# Fitting a minibinder to a tail terminator

The target was a tail terminator protein from Actinomycetes, possibly just one domain of it.

Target sequence: MQDSFLLPDTEAIALEALREYVPLLGEDPINYVVKMPDEWYHLMPVVMVRRTAGTAEHSSYLDQAVFTVHCFASSRRDASLLSRMVRKGLVDAAKAPFVSKTEGGSMFHFREIGGPFYSAGNDNVHHPDVFRFVASYQLMFRPVV

The starting binder, 66 residues long: DEFDNFRFPGMSEDEARAVLDALRRNNSMFERLSSSLRGGSVEFRADGRYYFATRDDDEIFVHRLH

This is the structural model for those sequences.
Amino acid sequence: MQDSFLLPDTEAIALEALREYVPLLGEDPINYVVKMPDEWYHLMPVVMVRRTAGTAEHSSYLDQAVFTVHCFASSRRDASLLSRMVRKGLVDAAKAPFVSKTEGGSMFHFREIGGPFYSAGNDNVHHPDVFRFVASYQLMFRPVV
Amino acid sequence: DEFDNFRFPGMSEDEARAVLDALRRNNSMFERLSSSLRGGSVEFRADGRYYFATRDDDEIFVHRLH
């Protein structure tokens, strides 16, 4: 049991940290997801966080994760603000560092791969009031005993 | 068709085309990004600049690193 460790769920930890560190968007609560739910256009603002790359070394118990973060809101200004608040939240959580209350791991060492940029994607074609900013961030994770 | 799902933030059409052509010349990097269902990333150099490309579902985001 103590001879090997199950590496923590890095997406779950990142969402937990965001829920703790990121304030409301104005008065609106933010929906944090790893997969866009059906009819999510009615649930904006939405932040989707997905681990799209990374490596782990078993012997080091260190998990290096790259996340692609999508910030959706009903105006470009709000989507921009949301994306900047999310970036700040991850920076601040990683500096603490953030220790998960549920997942048995901690998150630290923020690195920006690419900062928030506007990218409407295909969703704006059918829903002109959907605005998306996207960024890629690297964070390090380790188990907490 | 595959480059329709590429995103090149902060790049001109000429830079984006050159970067895509560099990815295509390296079959293993291009295949890793274009065919992976579990995501993937590559760091690479083109025309003296460094790039990071990562796949998120059906989109590939290419970031200039400096």
């Amino acid at each position: 049991m103590q001879d090997s460790f199950l590496l923590p769920d890095t997406e779950a930890i990142a969402l937990e940290a965001l829920r703790e560190y990121v304030p409301l968007l104005g008065e609106d609560p933010i929906n944090y997801v790893v997969k866009m739910p059906d009819e999510w256009y009615h649930l904006m603002p939405v932040v989707m966080v997905r681990r799209t790359a990374g490596t782990a070394e078993h012997s080091s118990y260190l998990d290096q994760a790259v996340f692609t973060v999508h910030c959706f809101a009903s105006s470009r200004r709000d989507a921009s603000l949301l994306s900047r608040m999310v970036r700040k939240g991850l920076v601040d959580a990683a500096k603490a560092p953030f220790v998960s209350k549920t997942e048995g791991g901690s998150m630290f060492h923020f690195r920006e791969i690419g900062g928030p940029f506007y990218s409407a994607g295909n969703d704006n074609v059918h829903h002109p009031d959907v605005f998306r900013f996207v960024a890629s961030y690297q964070l390090m994770f380790r188990p907490v005993v | 068709d595959e480059f329709d799902n590429f995103r090149f933030p902060g790049m001109s059409e000429d830079e984006a085309r050159a970067v895509l052509d560099a990815l295509r010349r390296n079959n293993s990097m291009f295949e890793r990004l274009s065919s992976s269902l579990r995501g993937g990333s590559v760091e690479f150099r083109a025309d003296g600049r460094y790039y990071f490309a990562t796949r998120d579902d059906d989109e590939i985001f290419v970031h200039r690193l400096h």

The site lay across several target strands, which carried Arg50, Thr52, Val66, His70, Ile113 and Arg132, and a loop bearing Phe117. All structures were predictions, and each mutation's effect on binding was estimated by scoring them, never measured. Every round mutated the best binder so far, called the baseline.

## The binder's strands and their charges

Round 1 put tyrosine in place of both Arg55 and Leu65, and methionine in place of His63. The first two had only grazed the target, while His63 lay against its Ile113, Gly114 and Phe117 and hydrogen-bonded to its Ser136. The variant was far inferior by the score and had no reliable pose. Flexible methionine may have filled the flat ring's place poorly.

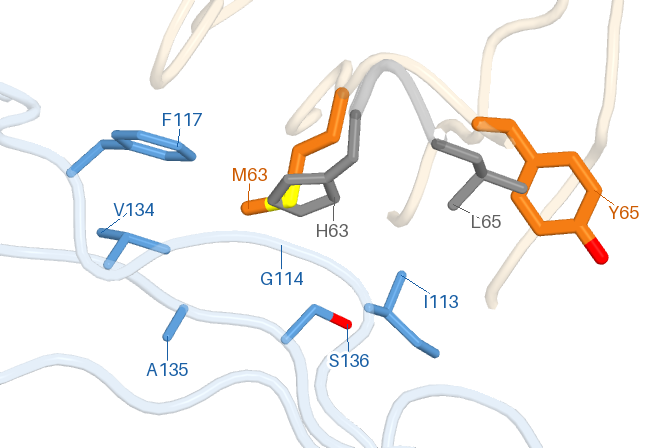
Methionine in place of His63 and tyrosine in place of Leu65, near target Ile113, Phe117 and Ser136, with old side chains gray, new ones orange and target residues blue. These views use one predicted model apiece and draw its polar contacts as dashes; the discussion ignores those that don't recur across predictions.

Round 2 tried glutamate in place of Gly39, which brushed target Thr52, and aspartate in place of Glu59, which formed a salt bridge with target Arg132. The score fell steeply, and the binder could not be placed with confidence. Aspartate keeps the charge but is a carbon shorter, so it may have lacked the reach.

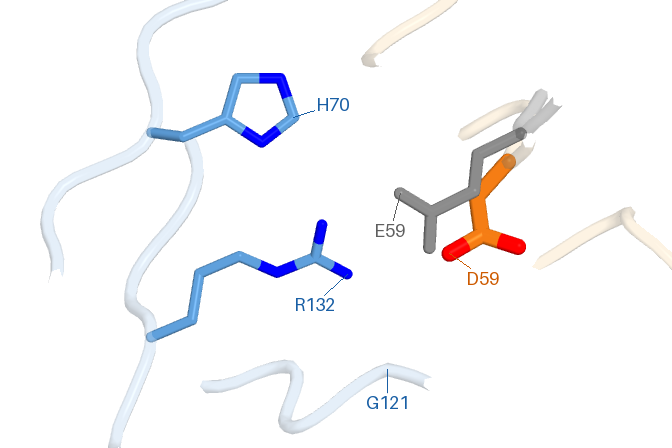
Aspartate in place of Glu59, overlaid on the baseline pose near target His70 and Arg132.

In round 3, proline went in place of Glu43, valine in place of Phe52, leucine in place of Arg55 and asparagine in place of His63. Glu43 had no lasting contact, but Phe52 rested on target Val66 and Ile113. This design was also far inferior, its pose uncertain. It gave up two interface rings and put proline, which lacks a backbone NH, into a strand.

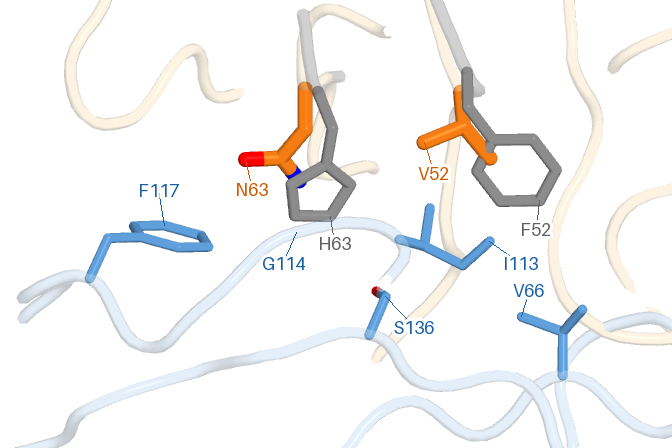
Asparagine in place of His63 and valine in place of Phe52, overlaid on the baseline pose near target Val66, Ile113 and Phe117.

Round 4 brought glutamine in place of Arg7, which sat near the like-charged target Arg132, with leucine in place of Phe52, methionine in place of Glu59 and valine in place of Leu65. By the score it was much inferior, and no dependable complex emerged. Losing a ring and a salt bridge probably outweighed any relief from repulsion.

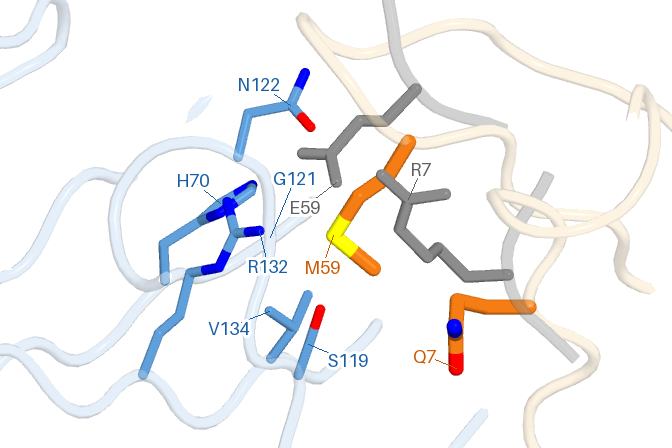
Methionine in place of Glu59 and glutamine in place of Arg7, near target Ser119 and Arg132.

Round 5 used lysine in place of Glu43 and methionine in place of Arg55, which had only skimmed target Thr52. The result was inferior, with an unresolved pose. Such sparse contacts did not explain the drop.

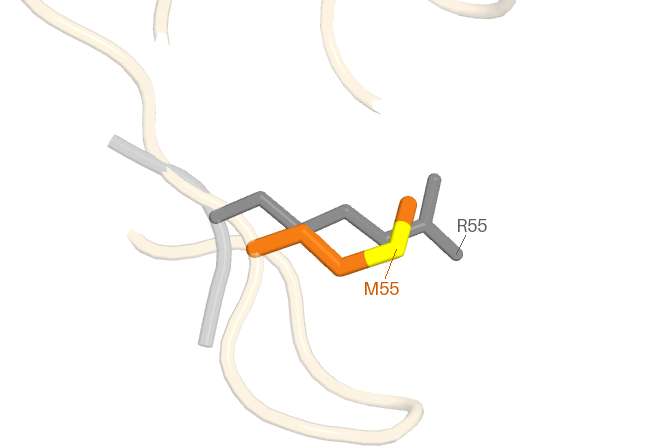
Methionine in place of Arg55, with no target residue close enough to draw.

Round 6 set isoleucine in place of Pro9, glutamate in place of Asp56 and arginine in place of Glu59. Pro9 had leaned on target Phe117. Asp56 had paired with target Arg50, hydrogen-bonded to its His70 and touched its Thr52 and Thr68. The variant proved far inferior and lacked a credible pose. Arginine likely repelled target Arg132, and the longer acid at 56 may have overshot its partners.

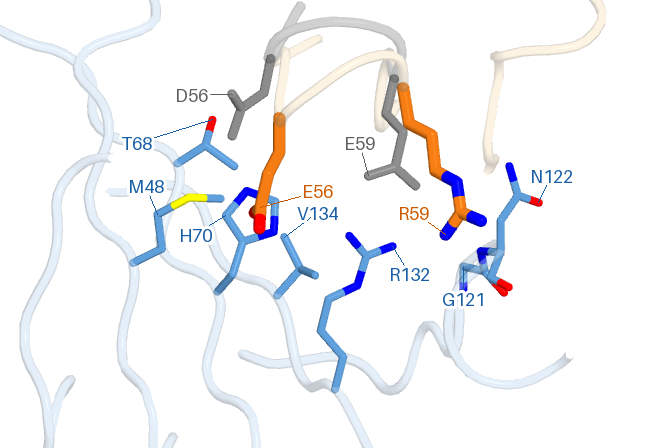
Glutamate in place of Asp56 and arginine in place of Glu59, overlaid on the baseline pose near target His70 and Arg132.

## Around the target's Thr52 and Val66

Round 7 placed histidine at Arg49 and proline at His66, both without steady contacts, plus tyrosine in place of Phe52 and valine in place of Thr54, which hydrogen-bonded to target Thr52. The score was essentially unchanged, so the starting design remained the baseline. Tyrosine kept the packing on target Val66 and Ile113, suggesting room for a hydroxyl, and valine traded the hydrogen bond for packing.

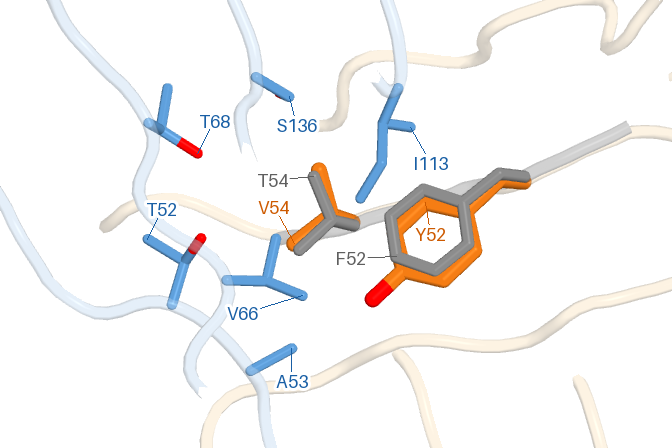
Valine in place of Thr54 and tyrosine in place of Phe52, near target Thr52, Val66 and Ile113.

Round 8 again had valine in place of Thr54, now with alanine in place of Met29, a helix residue with no steady target contact. The pair was superior by the score and became the baseline. Val54 packed against target Thr52 and Val66. Binder Arg7 and Asp56 gained hydrogen bonds to target Ser119 and Thr68, respectively, though binder Arg38 neared the like-charged target Arg50. Valine has threonine's shape with a methyl for the hydroxyl, which plausibly suited this partly nonpolar patch, but after round 7 it could not take sole credit.

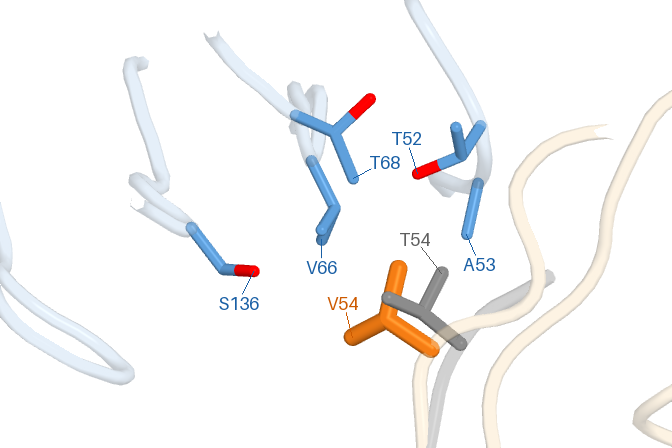
Valine in place of Thr54, near target Thr52, Val66 and Thr68.

Round 9 introduced glutamate in place of Gly40, whose backbone hydrogen-bonded to that of target Thr52, along with isoleucine in place of Val54 and tyrosine in place of His63. It came out inferior. Tyrosine preserved histidine's contacts, but the backbone bond vanished, Ile54 no longer packed on target Val66, and round 8's new hydrogen bonds were lost. Extra bulk at 40 or 54 may have pushed the strands apart.

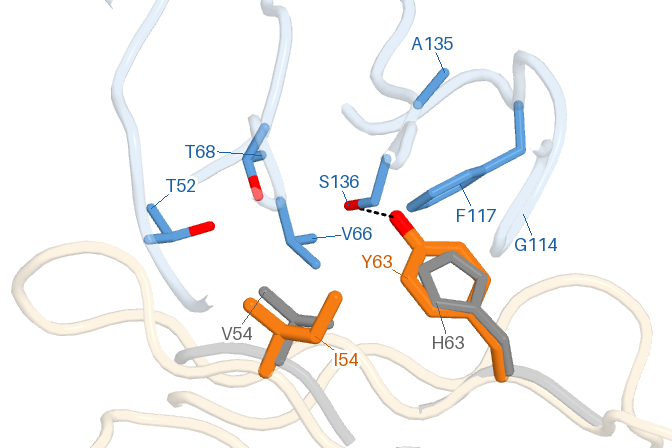
Tyrosine in place of His63 and isoleucine in place of Val54, near target Thr52, Val66 and Phe117.

## The face beside the target's Phe117

Round 10 combined glutamine in place of Arg7, asparagine in place of Ser41 and isoleucine in place of Phe61. Arg7 had bonded to target Ser119, Ser41 had grazed its Ala53, and Phe61 had covered its His70, Phe117 and Val134. The score marked this design as inferior. Gln7 kept the bond and Asn41 made only light contacts, while Ile61 held on to target Phe117 alone, probably lacking the ring's breadth.

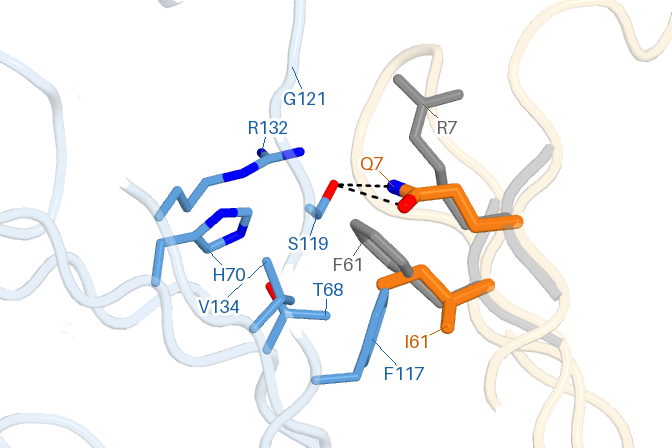
Isoleucine in place of Phe61 and glutamine in place of Arg7, near target His70, Phe117 and Val134.

Round 11 had asparagine in place of Gly40, aspartate in place of both Phe52 and Arg55, and histidine in place of Phe61, touching the backbone pairing and both packing phenylalanines. The design was far inferior, with no trustworthy pose. A charge against nonpolar target Val66 and Ile113 was one likely cost.

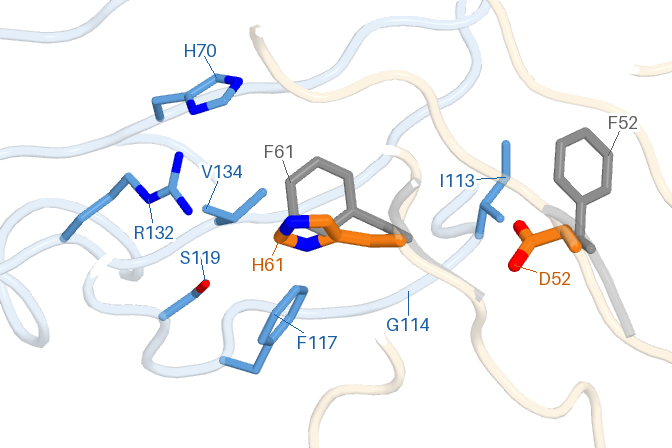
Histidine in place of Phe61 and aspartate in place of Phe52, overlaid on the baseline pose near target Ile113, Phe117 and Val134.

Round 12 tested alanine in place of Pro9 and phenylalanine in place of His63, both neighbors of target Phe117. It scored level with the baseline and was not kept. Ala9 retained that contact. Phe63 packed on target Gly114, Phe117, Ala135 and Ser136, but gave up the hydrogen bond and the contact with target Ile113. Gains and losses may have canceled.

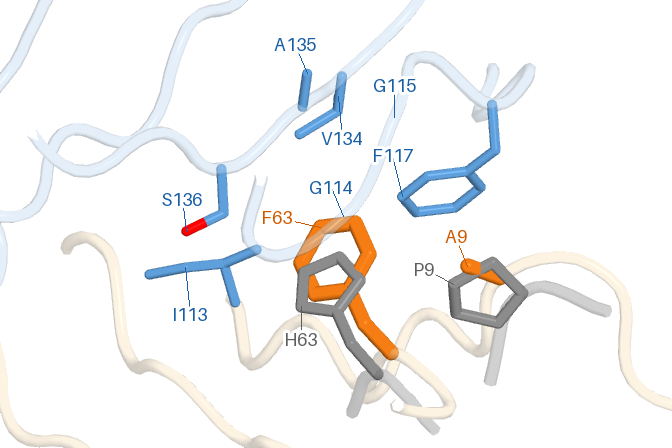
Phenylalanine in place of His63 and alanine in place of Pro9, near target Gly114, Phe117 and Ser136.

## Polar contacts and the neighboring rings

Round 13 put threonine back in place of Val54, beside target Thr52 and Val66, and histidine in place of Asp56, the partner of target Arg50. The score was far inferior and the pose indeterminate. Since the starting design had docked with threonine, suspicion fell mainly on histidine, which cannot supply aspartate's negative charge.

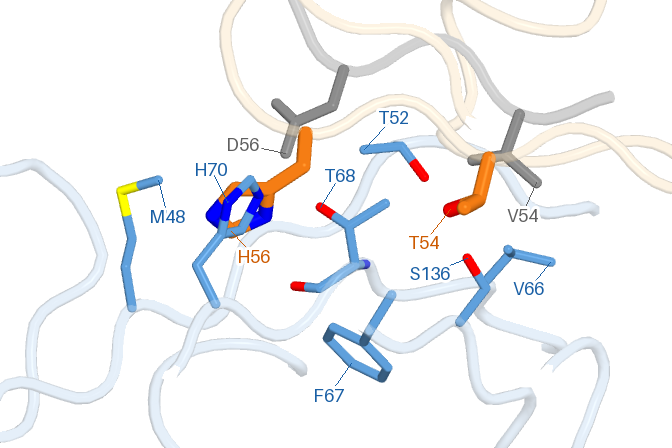
Histidine in place of Asp56 and threonine in place of Val54, overlaid on the baseline pose near target Thr52, Thr68 and His70.

Round 14 took glutamine in place of Arg55 and glutamate in place of Leu65, both peripheral, with methionine in place of salt-bridging Glu59 and tyrosine in place of well-packed Phe61. This too was much inferior, and no clear binding mode appeared. Losing the acid opposite target Arg132 was a plausible cause, though not an isolated one.

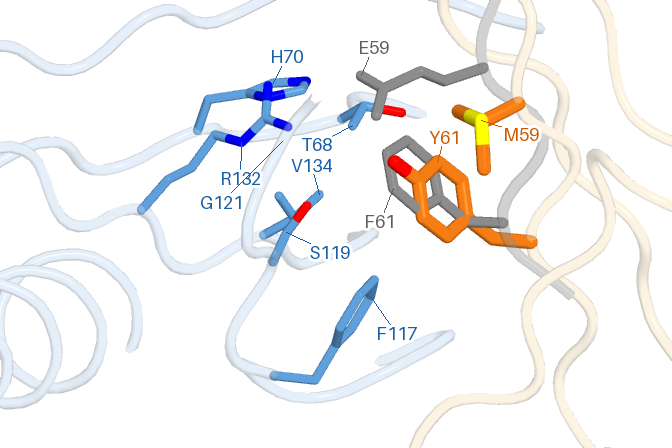
Tyrosine in place of Phe61 and methionine in place of Glu59, near target His70, Arg132 and Val134.

Round 15 revisited phenylalanine in place of His63, adding glutamine in place of Asn5 and serine in place of Gly39, which had brushed target Asn122 and Thr52, respectively. Superior by the score, it became the baseline. Phe63 sat as in round 12, Ser39 packed on target Thr52, and Gln5 made no steady contact. Binder Phe61 gained packing on target Arg132, although Val54 left target Val66 and Arg7 lost its hydrogen bond. Phe63 had brought no gain in its earlier company, so the small serine's added contact may have helped.

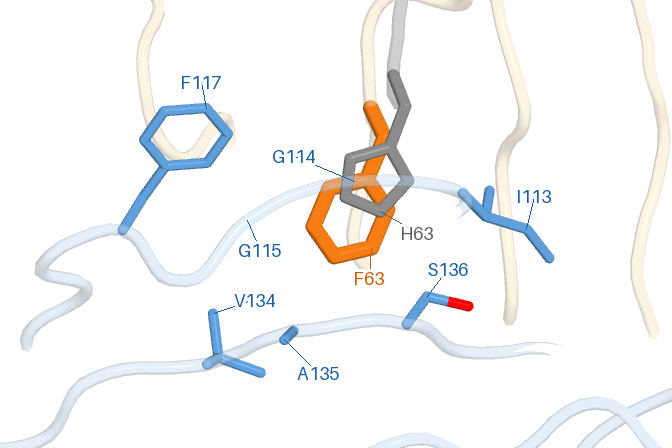
Phenylalanine in place of His63, near target Gly114, Phe117, Ala135 and Ser136.

Round 16 tried leucine in place of Phe61, which now covered target Thr68, His70, Arg132 and Val134, and valine in place of Leu65, which grazed target Ile113. The variant was inferior. Leu61 made only glancing contacts, binder Phe63 slid from target Phe117 to Val134, and Gly40's backbone bond disappeared. As in round 10, a nonpolar side chain without a ring seemed insufficient.

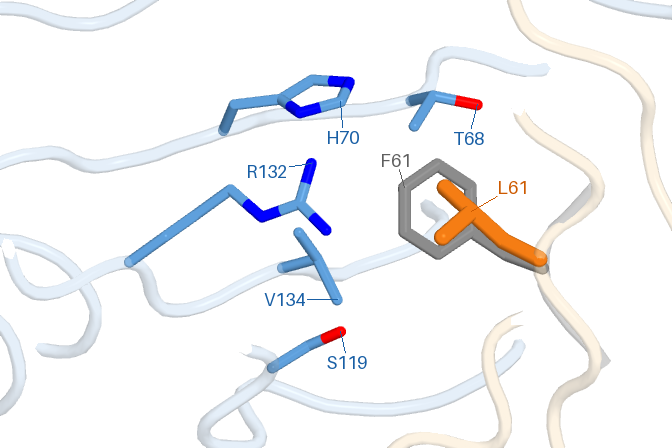
Leucine in place of Phe61, near target Thr68, His70, Arg132 and Val134.

## The helices and loops behind the interface

Round 17 placed proline at both Ser12 and Asn27, with glutamine in place of Phe30 and threonine in place of Arg38. None had steadily touched the target. The design was superior by the score and was carried forward. The new residues made no steady contacts either, leaving the gain unexplained, though prolines can stiffen a fold.

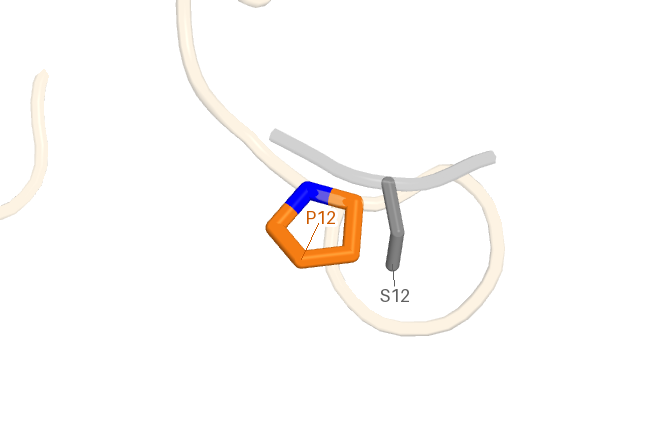
Proline in place of Ser12, with no target residue close enough to draw.

Round 18 used alanine in place of Asp21 and proline in place of Leu37, neither in steady contact with the target. The score hardly moved, and the baseline stood. Both positions stayed out of the interface, while binder Pro9 picked up packing on target Ser119.

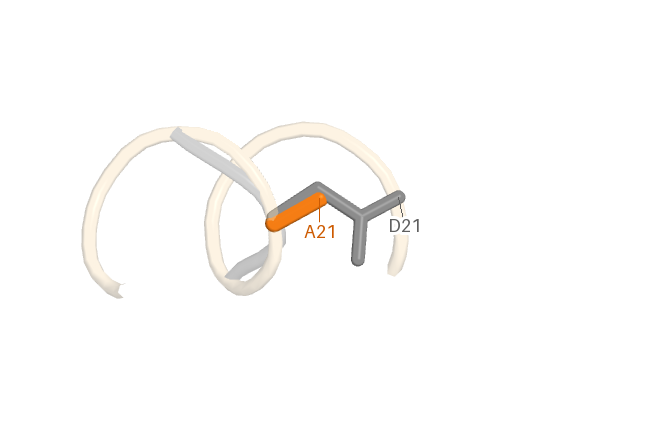
Alanine in place of Asp21, with no target residue close enough to draw.

## What the target wants

The best design came from round 17 and included the mutations of rounds 8 and 15. It was far superior to the start by the score, with a confidently predicted interface.

Final sequence: DEFDQFRFPGMPEDEARAVLDALRRNPSAQERLSSSLTSGSVEFRADGRYYFAVRDDDEIFVFRLH

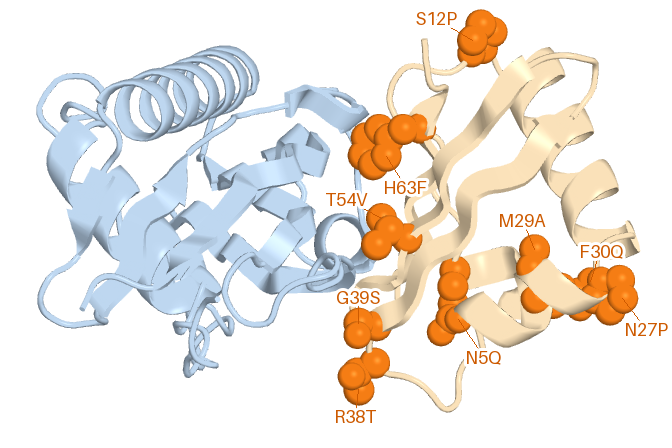
The final complex, with the target pale blue, the binder pale orange and side chains that differ from the start as orange spheres.

The predictions favored aromatic rings at three binder positions: phenylalanine or tyrosine at 52 against target Val66 and Ile113, phenylalanine at 61 over target His70 and Val134, and phenylalanine or histidine at 63 beside target Phe117. They also favored two acids of particular lengths, Asp56 for target Arg50 and Glu59 for target Arg132. Around target Thr52, compact binder residues did best: Ser39, Val54, and Gly40 with its backbone hydrogen bond.

Designs fared worse in the models when they removed those rings, resized or replaced the acids, or added bulk at Gly40. Every variant that replaced binder Arg55 also lost its pose, despite that residue's slight contact. Because mutations always came in groups, these preferences remain inferences about predicted binding.